The target is a bacterial protein containing a cyclic nucleotide-binding domain. Its site is a mostly helical surface, with a hydrophobic patch bordered by acidic and basic side chains.

Target sequence: MADKSELKKLILFSDLNDAELAVIAEKIALEKYPKGKPIFKEGEPTKGIYLVRSGKVEISKVTADGWKQPLALLTENHIFGELSVIEGKKTHGADAIAIESSEVFRLKTEDFKALEKTDTNMMYKIMKTIARSASKNVHAMNEKLMKLLISY

Starting design, a 77-residue minibinder: SRRRRRKRNTEEKYEFLRGLYVLFRYNGFDGMSQVLDAAEEVETVDELLERVLRILSGHPRLQRAARRIYRRVKAAS

Here is the predicted structure of the unmutated complex.
């Protein structure tokens, strides 16, 4: 069970009241990944929505010819894994790999879906924050991809 | 009742925002901040759709997709 006062400081949960934070604190898990450890790989069953607590996580896809295509570099307070969960896909659409020792919070896919059914108002607050944060991630991914294409 | 109507409005807006999030992410469109601001200013998903279509001005394909998402939300209501 995660510390409620730490969760309140995270932008993803900053609009939640104390009762709502208690619900999240009971469900969210803190996970540790050493440098080089995959958090999830493209094609694996969706594991949840993640928030970087510390460290660095690289989002990438493997191209048809086997090369790794970096898409984003995520650090503290960045959110990842959310698109597959929000879309309702069964699998993750990219690799997420700790490129240095990292800690992440995870809200499991099944917990997210259960909360959508039982606590829509809280999930509305969470969805708005996810959308604002993920919009910034989309900009970072597009810019990095353009830089890679131009560098040919 | 007023409470039931407000809950339905929130649920419809949530489902519409969920669909728009996916649409914008796959198309690299960065107007989601404007959509979120609009969602806080209006009560109904009908009003939100009107705002979203203005935000998507110049993007007729995305406007059509947003209308499809809206219709799915209303059909499920």
């Amino acid at each position: 069970m995660a510390d409620k006062s730490e969760l309140k400081k995270l932008i993803l949960f900053s609009d939640l009241n104390d009762a709502e934070l208690a619900v999240i604190a009971e469900k969210i898990a803190l996970e540790k990944y050493p440098k080089g450890k995959p958090i999830f790989k493209e094609g694996e069953p969706t594991k949840g929505i993640y928030l970087v607590r510390s460290g660095k996580v690289e989002i990438s896809k493997v191209t048809a010819d086997g090369w790794k295509q970096p898409l984003a570099l995520l650090t503290e307070n960045h959110i990842f894994g959310e698109l597959s969960v929000i879309e309702g896909k069964k699998t993750h659409g990219a690799d997420a790999i700790a490129i240095e020792s990292s800690e992440v919070f995870r809200l499991k896919t099944e917990d997210f879906k259960a909360l959508e059914k039982t606590d829509t108002n809280m999930m509305y607050k969470i969805m708005k924050t996810i959308a604002r944060s993920a919009s910034k991630n989309v900009h970072a991914m597009n810019e990095k991809l353009m830089k890679l294409l131009i560098s040919y | 009742s007023r409470r039931r109507r407000r809950k339905r409005n929130t649920e419809e807006k949530y489902e519409f925002l969920r669909g728009l999030y996916v649409l914008f992410r796959y198309n690299g469109f960065d107007g989601m901040s404007q959509v979120l601001d609009a969602a806080e200013e209006v009560e109904t998903v009908d009003e939100l759709l009107e705002r979203v279509l203005r935000i998507l001005s110049g993007h007729p394909r995305l406007q059509r997709a947003a209308r499809r998402i809206y219709r799915r939300v209303k059909a499920a209501s």

Every structure and outcome here reflects a computed view of the interface, not a laboratory measurement. Each variant is made from the best design so far, the incumbent, and compared with it.

## Variant 1: G28S

Problem: The binder's loop residue Gly28 only grazes target Val138 and Asn142. Would G28S be worth keeping?

Solution: Not especially; predicted binding barely changes, and the starting design stays. Serine finds no lasting contact with the target.

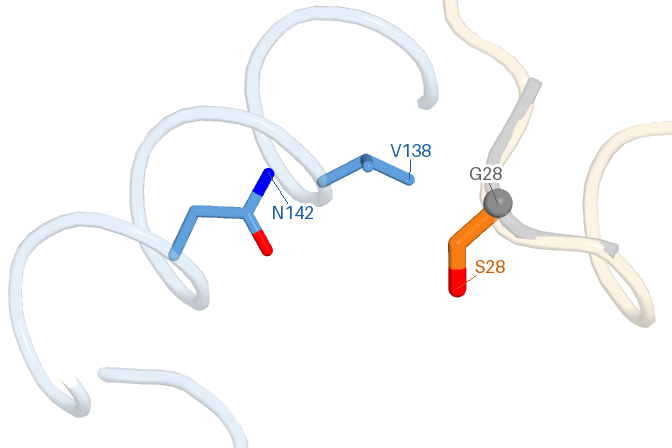
G28S near target Val138 and Asn142, with the old side chain gray, the new one orange and target residues blue. The close-ups each come from a single predicted structure, whose polar contacts are dashed; some don't hold up in repeat predictions, and the text doesn't count them.

## Variant 2: E11R

Problem: Glu11, in binder helix 1, rests against target Thr120. How does the E11R variant bind compared with the incumbent?

Solution: It is predicted to bind more tightly and becomes the incumbent. Arginine keeps the contact and adds hydrogen bonds to target Thr120 and the backbone of Glu116, which probably explain the gain.

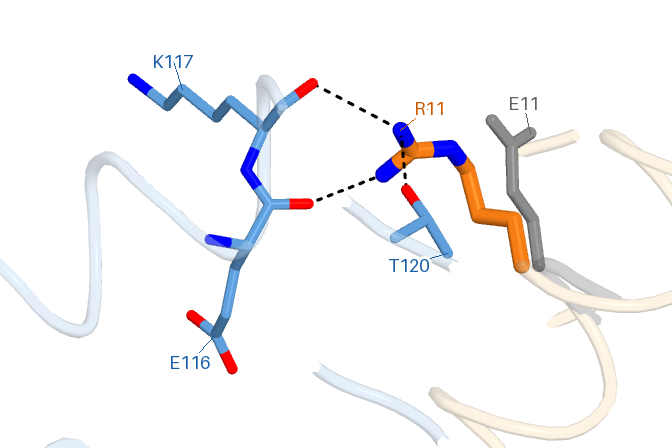
E11R with target Glu116, Lys117 and Thr120.

## Variant 3: R18K

Problem: Arg18, in binder helix 1, touches target Ile86 and Met127, hydrogen-bonds to the Ile86 backbone and lies near the like-charged Lys113. Would R18K strengthen the grip?

Solution: Yes, modelled binding strengthens greatly, and the mutation is carried forward. Lysine loses the hydrogen bond but keeps both hydrophobic contacts and forms a salt bridge with target Glu116. Trading repulsion for attraction is the likely benefit.

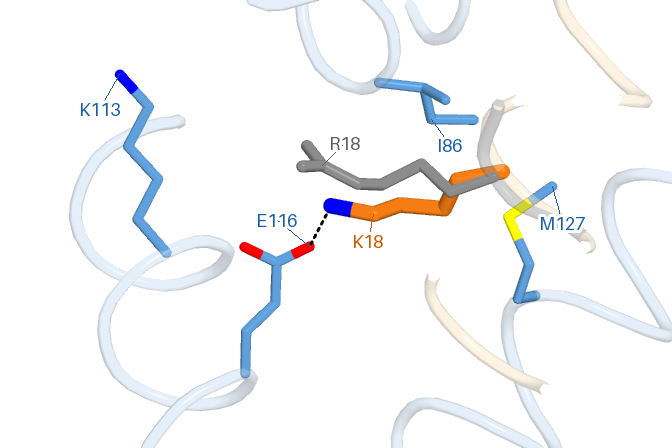
R18K with target Ile86, Lys113, Glu116 and Met127.

## Variant 4: A39F

Problem: Ala39, in binder helix 2, just brushes target Tyr124. Is A39F a help, a hindrance or neither?

Solution: A hindrance to predicted binding, so alanine stays. Phenylalanine lies against target Tyr124, but binder Thr10 and Lys13 lose their contacts with that ring, suggesting that the added bulk displaces useful packing.

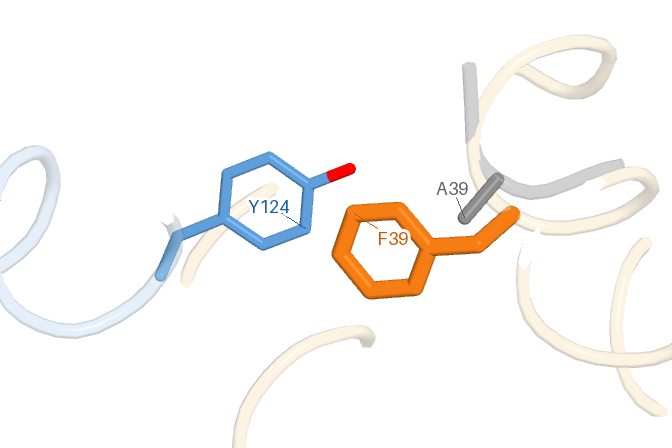
A39F with target Tyr124.

## Variant 5: Y21R

Problem: Tyr21, in binder helix 1, hydrogen-bonds to target Glu82 and nestles among Leu83, Ile86, Met127, Ile130, Ala131 and Ala134. Is binding weaker or stronger with Y21R?

Solution: Far weaker in the prediction, so tyrosine stays. Arginine forms a salt bridge with target Glu82 but packs against only Ile86 and Ala131. A charge pair apparently cannot replace a ring filling this hydrophobic pocket.

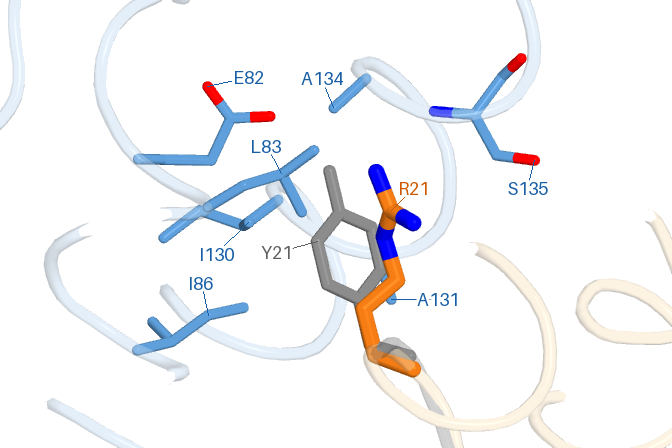
Y21R with target Glu82, Leu83, Ile86, Ile130, Ala131 and Ala134.

## Variant 6: Y26R

Problem: Tyr26, in binder helix 1, hydrogen-bonds to target Glu87 and Lys89 and touches Ile150 and Ser151. Would Y26R be a step backward?

Solution: No, computed binding more or less stands still, and the incumbent remains. Arginine meets target Leu83 and forms a salt bridge with Glu87, perhaps offset by lost contacts and the positive Lys89 nearby.

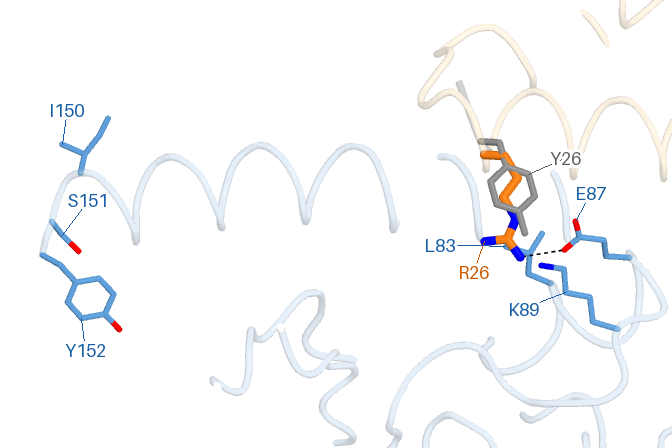
Y26R with target Leu83, Glu87, Lys89, Ile150 and Ser151.

## Variant 7: Y14I

Problem: Tyr14, in binder helix 1, hydrogen-bonds to target Glu116 and lies against it, Met123, Tyr124 and Met127. Would Y14I be worth adopting?

Solution: No, predicted binding declines sharply. Isoleucine reaches only target Met123, and binder Arg11 loses both its hydrogen bonds. The shorter, branched side chain probably cannot cover the surface that the ring spans.

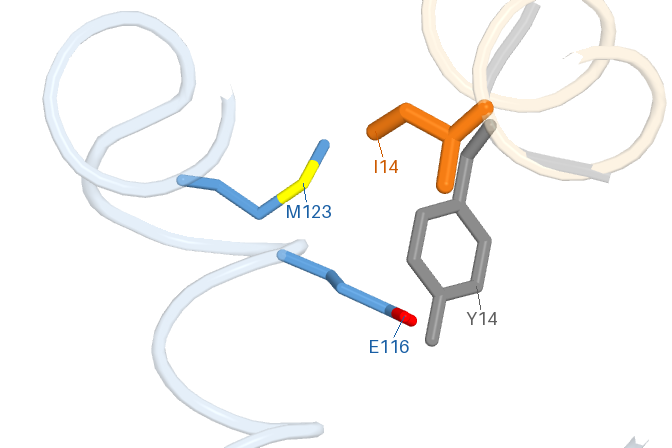
Y14I with target Glu116 and Met123, the old binder laid onto the new pose.

## Variant 8: K18Y

Problem: Binder Lys18 pairs with target Glu116 and touches Ile86 and Met127. How does the K18Y variant compare with the incumbent?

Solution: It is expected to bind far more weakly and is dropped. Its placement on the target is too uncertain to read contacts from, though tyrosine lacks the charge needed for the salt bridge.

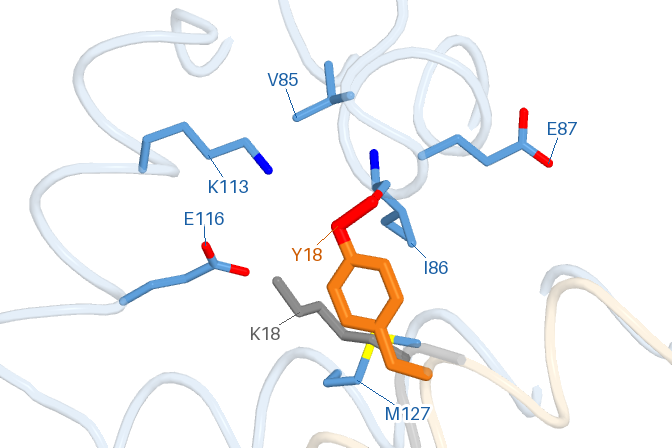
K18Y with target Ile86, Lys113, Glu116 and Met127.

## Variant 9: R25A

Problem: Arg25, in binder helix 1, forms a salt bridge with target Glu82 and touches Leu83. Would R25A tighten the binder's hold?

Solution: No, modelled binding stays roughly where it is, and arginine is retained. Alanine touches target Leu83 and Val138, and its backbone hydrogen-bonds to Asn142, which may make up for the lost bridge.

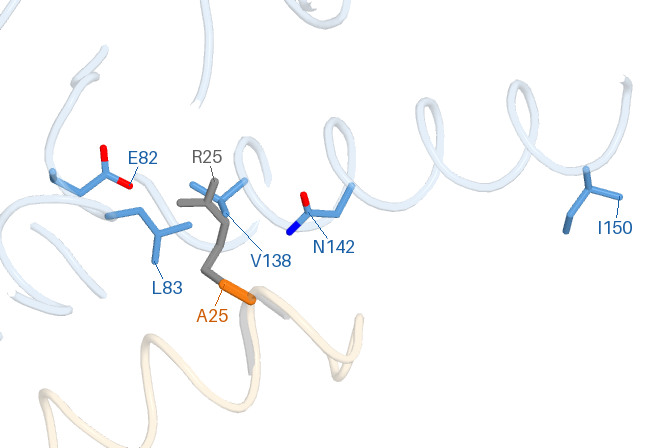
R25A with target Glu82, Leu83, Val138 and Asn142.

## Variant 10: L36V

Problem: Leu36, in binder helix 2, sits against target Lys128, Ala131 and Arg132. Does L36V help, hinder or do neither?

Solution: It helps predicted binding and joins the incumbent. Valine still touches target Lys128 and Arg132, while binder Glu40 gains a salt bridge with the latter. The smaller side chain may give that pair room to meet.

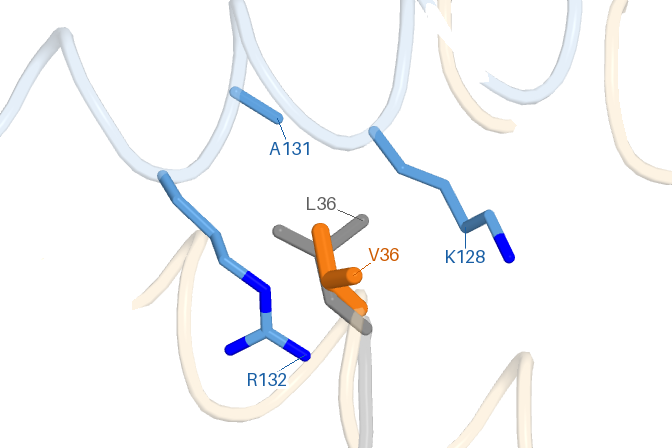
L36V with target Lys128, Ala131 and Arg132.

## Variant 11: Y14H

Problem: Binder Tyr14 covers target Glu116, Met123, Tyr124 and Met127. Is binding weaker or stronger with Y14H?

Solution: Neither, by the prediction, so tyrosine stays. Histidine preserves these contacts and the hydrogen bond to target Glu116, although binder Arg11 lets go of target Thr120. A smaller ring seems sufficient.

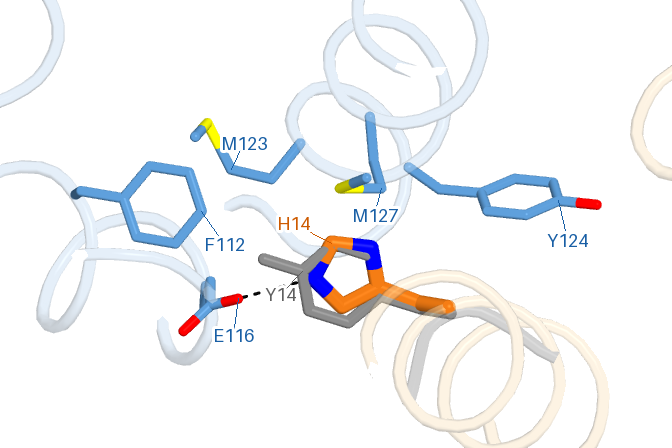
Y14H with target Glu116, Met123, Tyr124 and Met127.

## Variant 12: Y14F

Problem: The hydroxyl of binder Tyr14 hydrogen-bonds to target Glu116. Would Y14F set the binder back?

Solution: No, computed binding holds about level, and the incumbent is unchanged. Phenylalanine keeps the packing without the hydrogen bond, implying that the ring matters more than the hydroxyl.

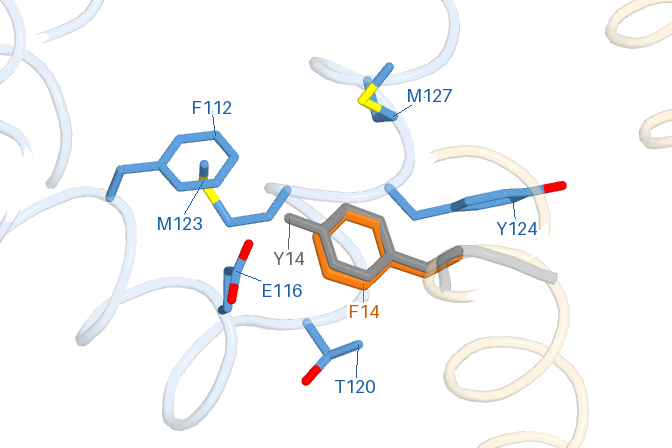
Y14F with target Glu116, Met123, Tyr124 and Met127.

## Variant 13: V36A

Problem: Binder Val36 rests on target Lys128 and Arg132. Would V36A be worth keeping?

Solution: Not especially; predicted binding hardly moves, and valine stays. Alanine touches the same residues, so little bulk appears necessary here.

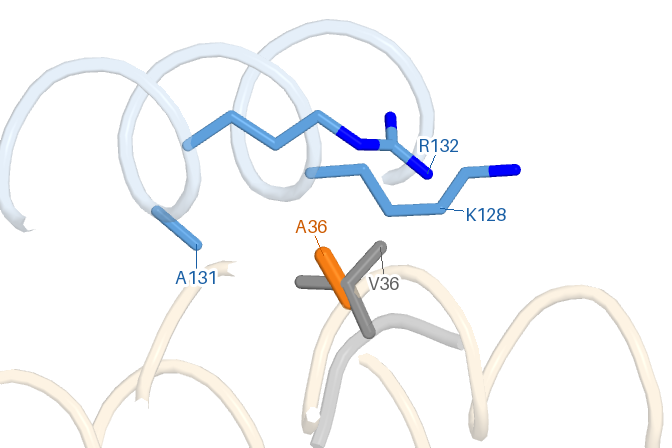
V36A with target Lys128, Ala131 and Arg132.

## Variant 14: V36R

Problem: Binder Val36 offers a nonpolar surface to target Lys128 and Arg132. How does the V36R variant bind relative to the incumbent?

Solution: Much more weakly, as modelled, so it is set aside. Arginine keeps both contacts but brings positive charge beside target Arg132, which loses its salt bridges with binder Asp37 and Glu40. Repulsion and crowding may both contribute.

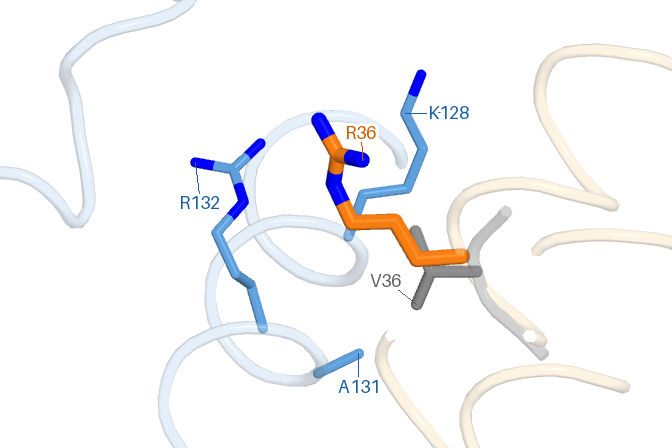
V36R with target Lys128, Ala131 and Arg132.

## Variant 15: Y26K

Problem: In the incumbent, binder Tyr26 touches target Leu83 and hydrogen-bonds to Glu87. Would Y26K strengthen the grip?

Solution: No, expected binding is about the same, and tyrosine remains. Lysine forms a salt bridge with target Glu87 but sits near Lys89, so gains and losses may cancel, as with arginine.

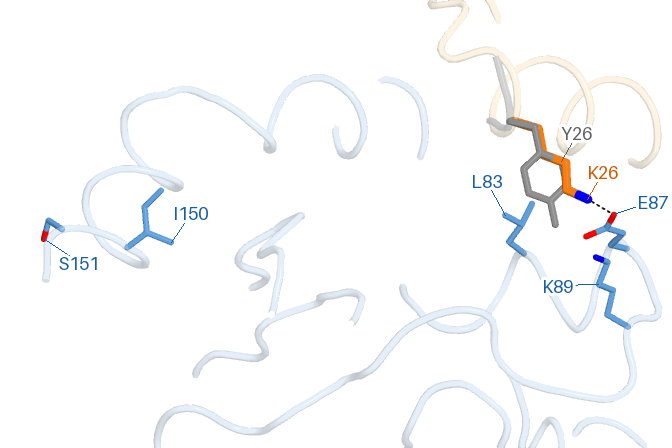
Y26K with target Leu83, Glu87 and Lys89.

## Variant 16: V36E

Problem: Binder Val36 adjoins the positively charged target residues Lys128 and Arg132. What is the verdict on V36E: help, hindrance or neither?

Solution: A large hindrance to predicted binding, so valine stays. Glutamate keeps both contacts and even forms a salt bridge with target Arg132, so the contacts do not explain the loss. Partly burying a charge may be costly.

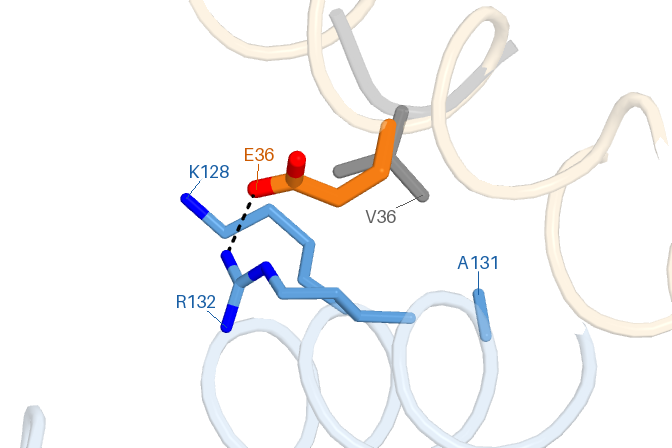
V36E with target Lys128, Ala131 and Arg132.

## Variant 17: V36Q

Problem: V36Q puts a neutral, polar side chain where binder Val36 meets target Lys128 and Arg132. Is binding weaker or stronger?

Solution: Far weaker, as computed, and the incumbent stands. Glutamine touches only target Lys128. Together with the arginine and glutamate variants, this suggests that long polar side chains fit poorly here whatever their charge.

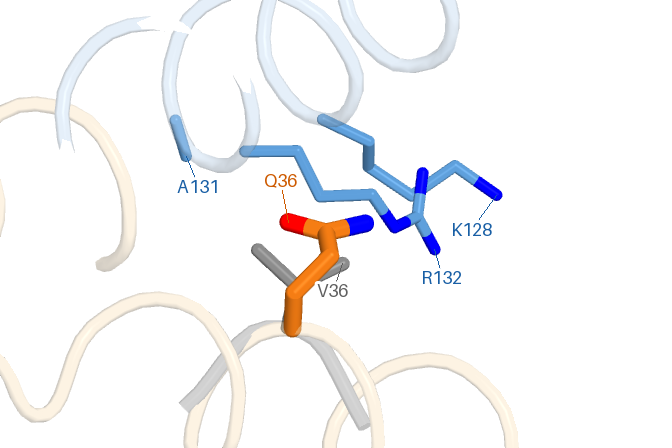
V36Q with target Lys128, Ala131 and Arg132.

## What this target wants

The best design overall carries E11R+R18K+L36V. It is predicted to bind far better than the start, with a confidently modelled interface.

Final sequence: SRRRRRKRNTREKYEFLKGLYVLFRYNGFDGMSQVVDAAEEVETVDELLERVLRILSGHPRLQRAARRIYRRVKAAS

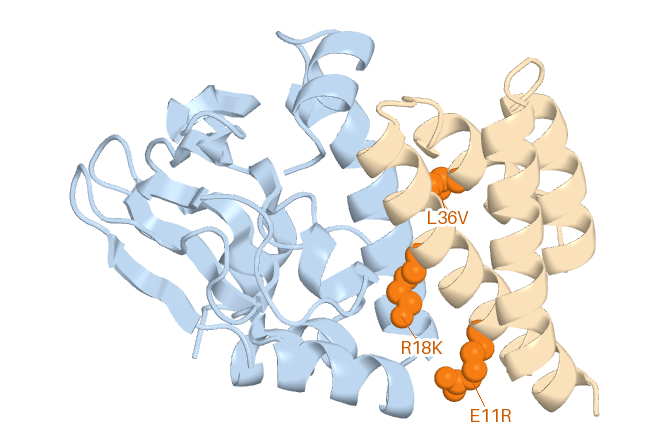
The final complex, with the target pale blue, the binder pale orange and the side chains changed by E11R+R18K+L36V as orange spheres.

The predictions favor two aromatic anchors on binder helix 1. Tyr21 fills the pocket around target Ile86 and Ile130, while a ring at binder position 14, whether tyrosine, phenylalanine or histidine, covers target Met123, Tyr124 and Met127. Beside them, binder Lys18 pairs with target Glu116, and binder Arg11 hydrogen-bonds to target Thr120.

On binder helix 2, they favor a small nonpolar residue, valine or alanine, at position 36, with Asp37 and Glu40 facing the target's basic patch at Lys128 and Arg132. Binder positions 25, 26 and 28 tolerate the mutations tried. The predictions argue against isoleucine at binder position 14, arginine or tyrosine at 18, arginine at 21, long polar or charged side chains at 36, and phenylalanine at 39.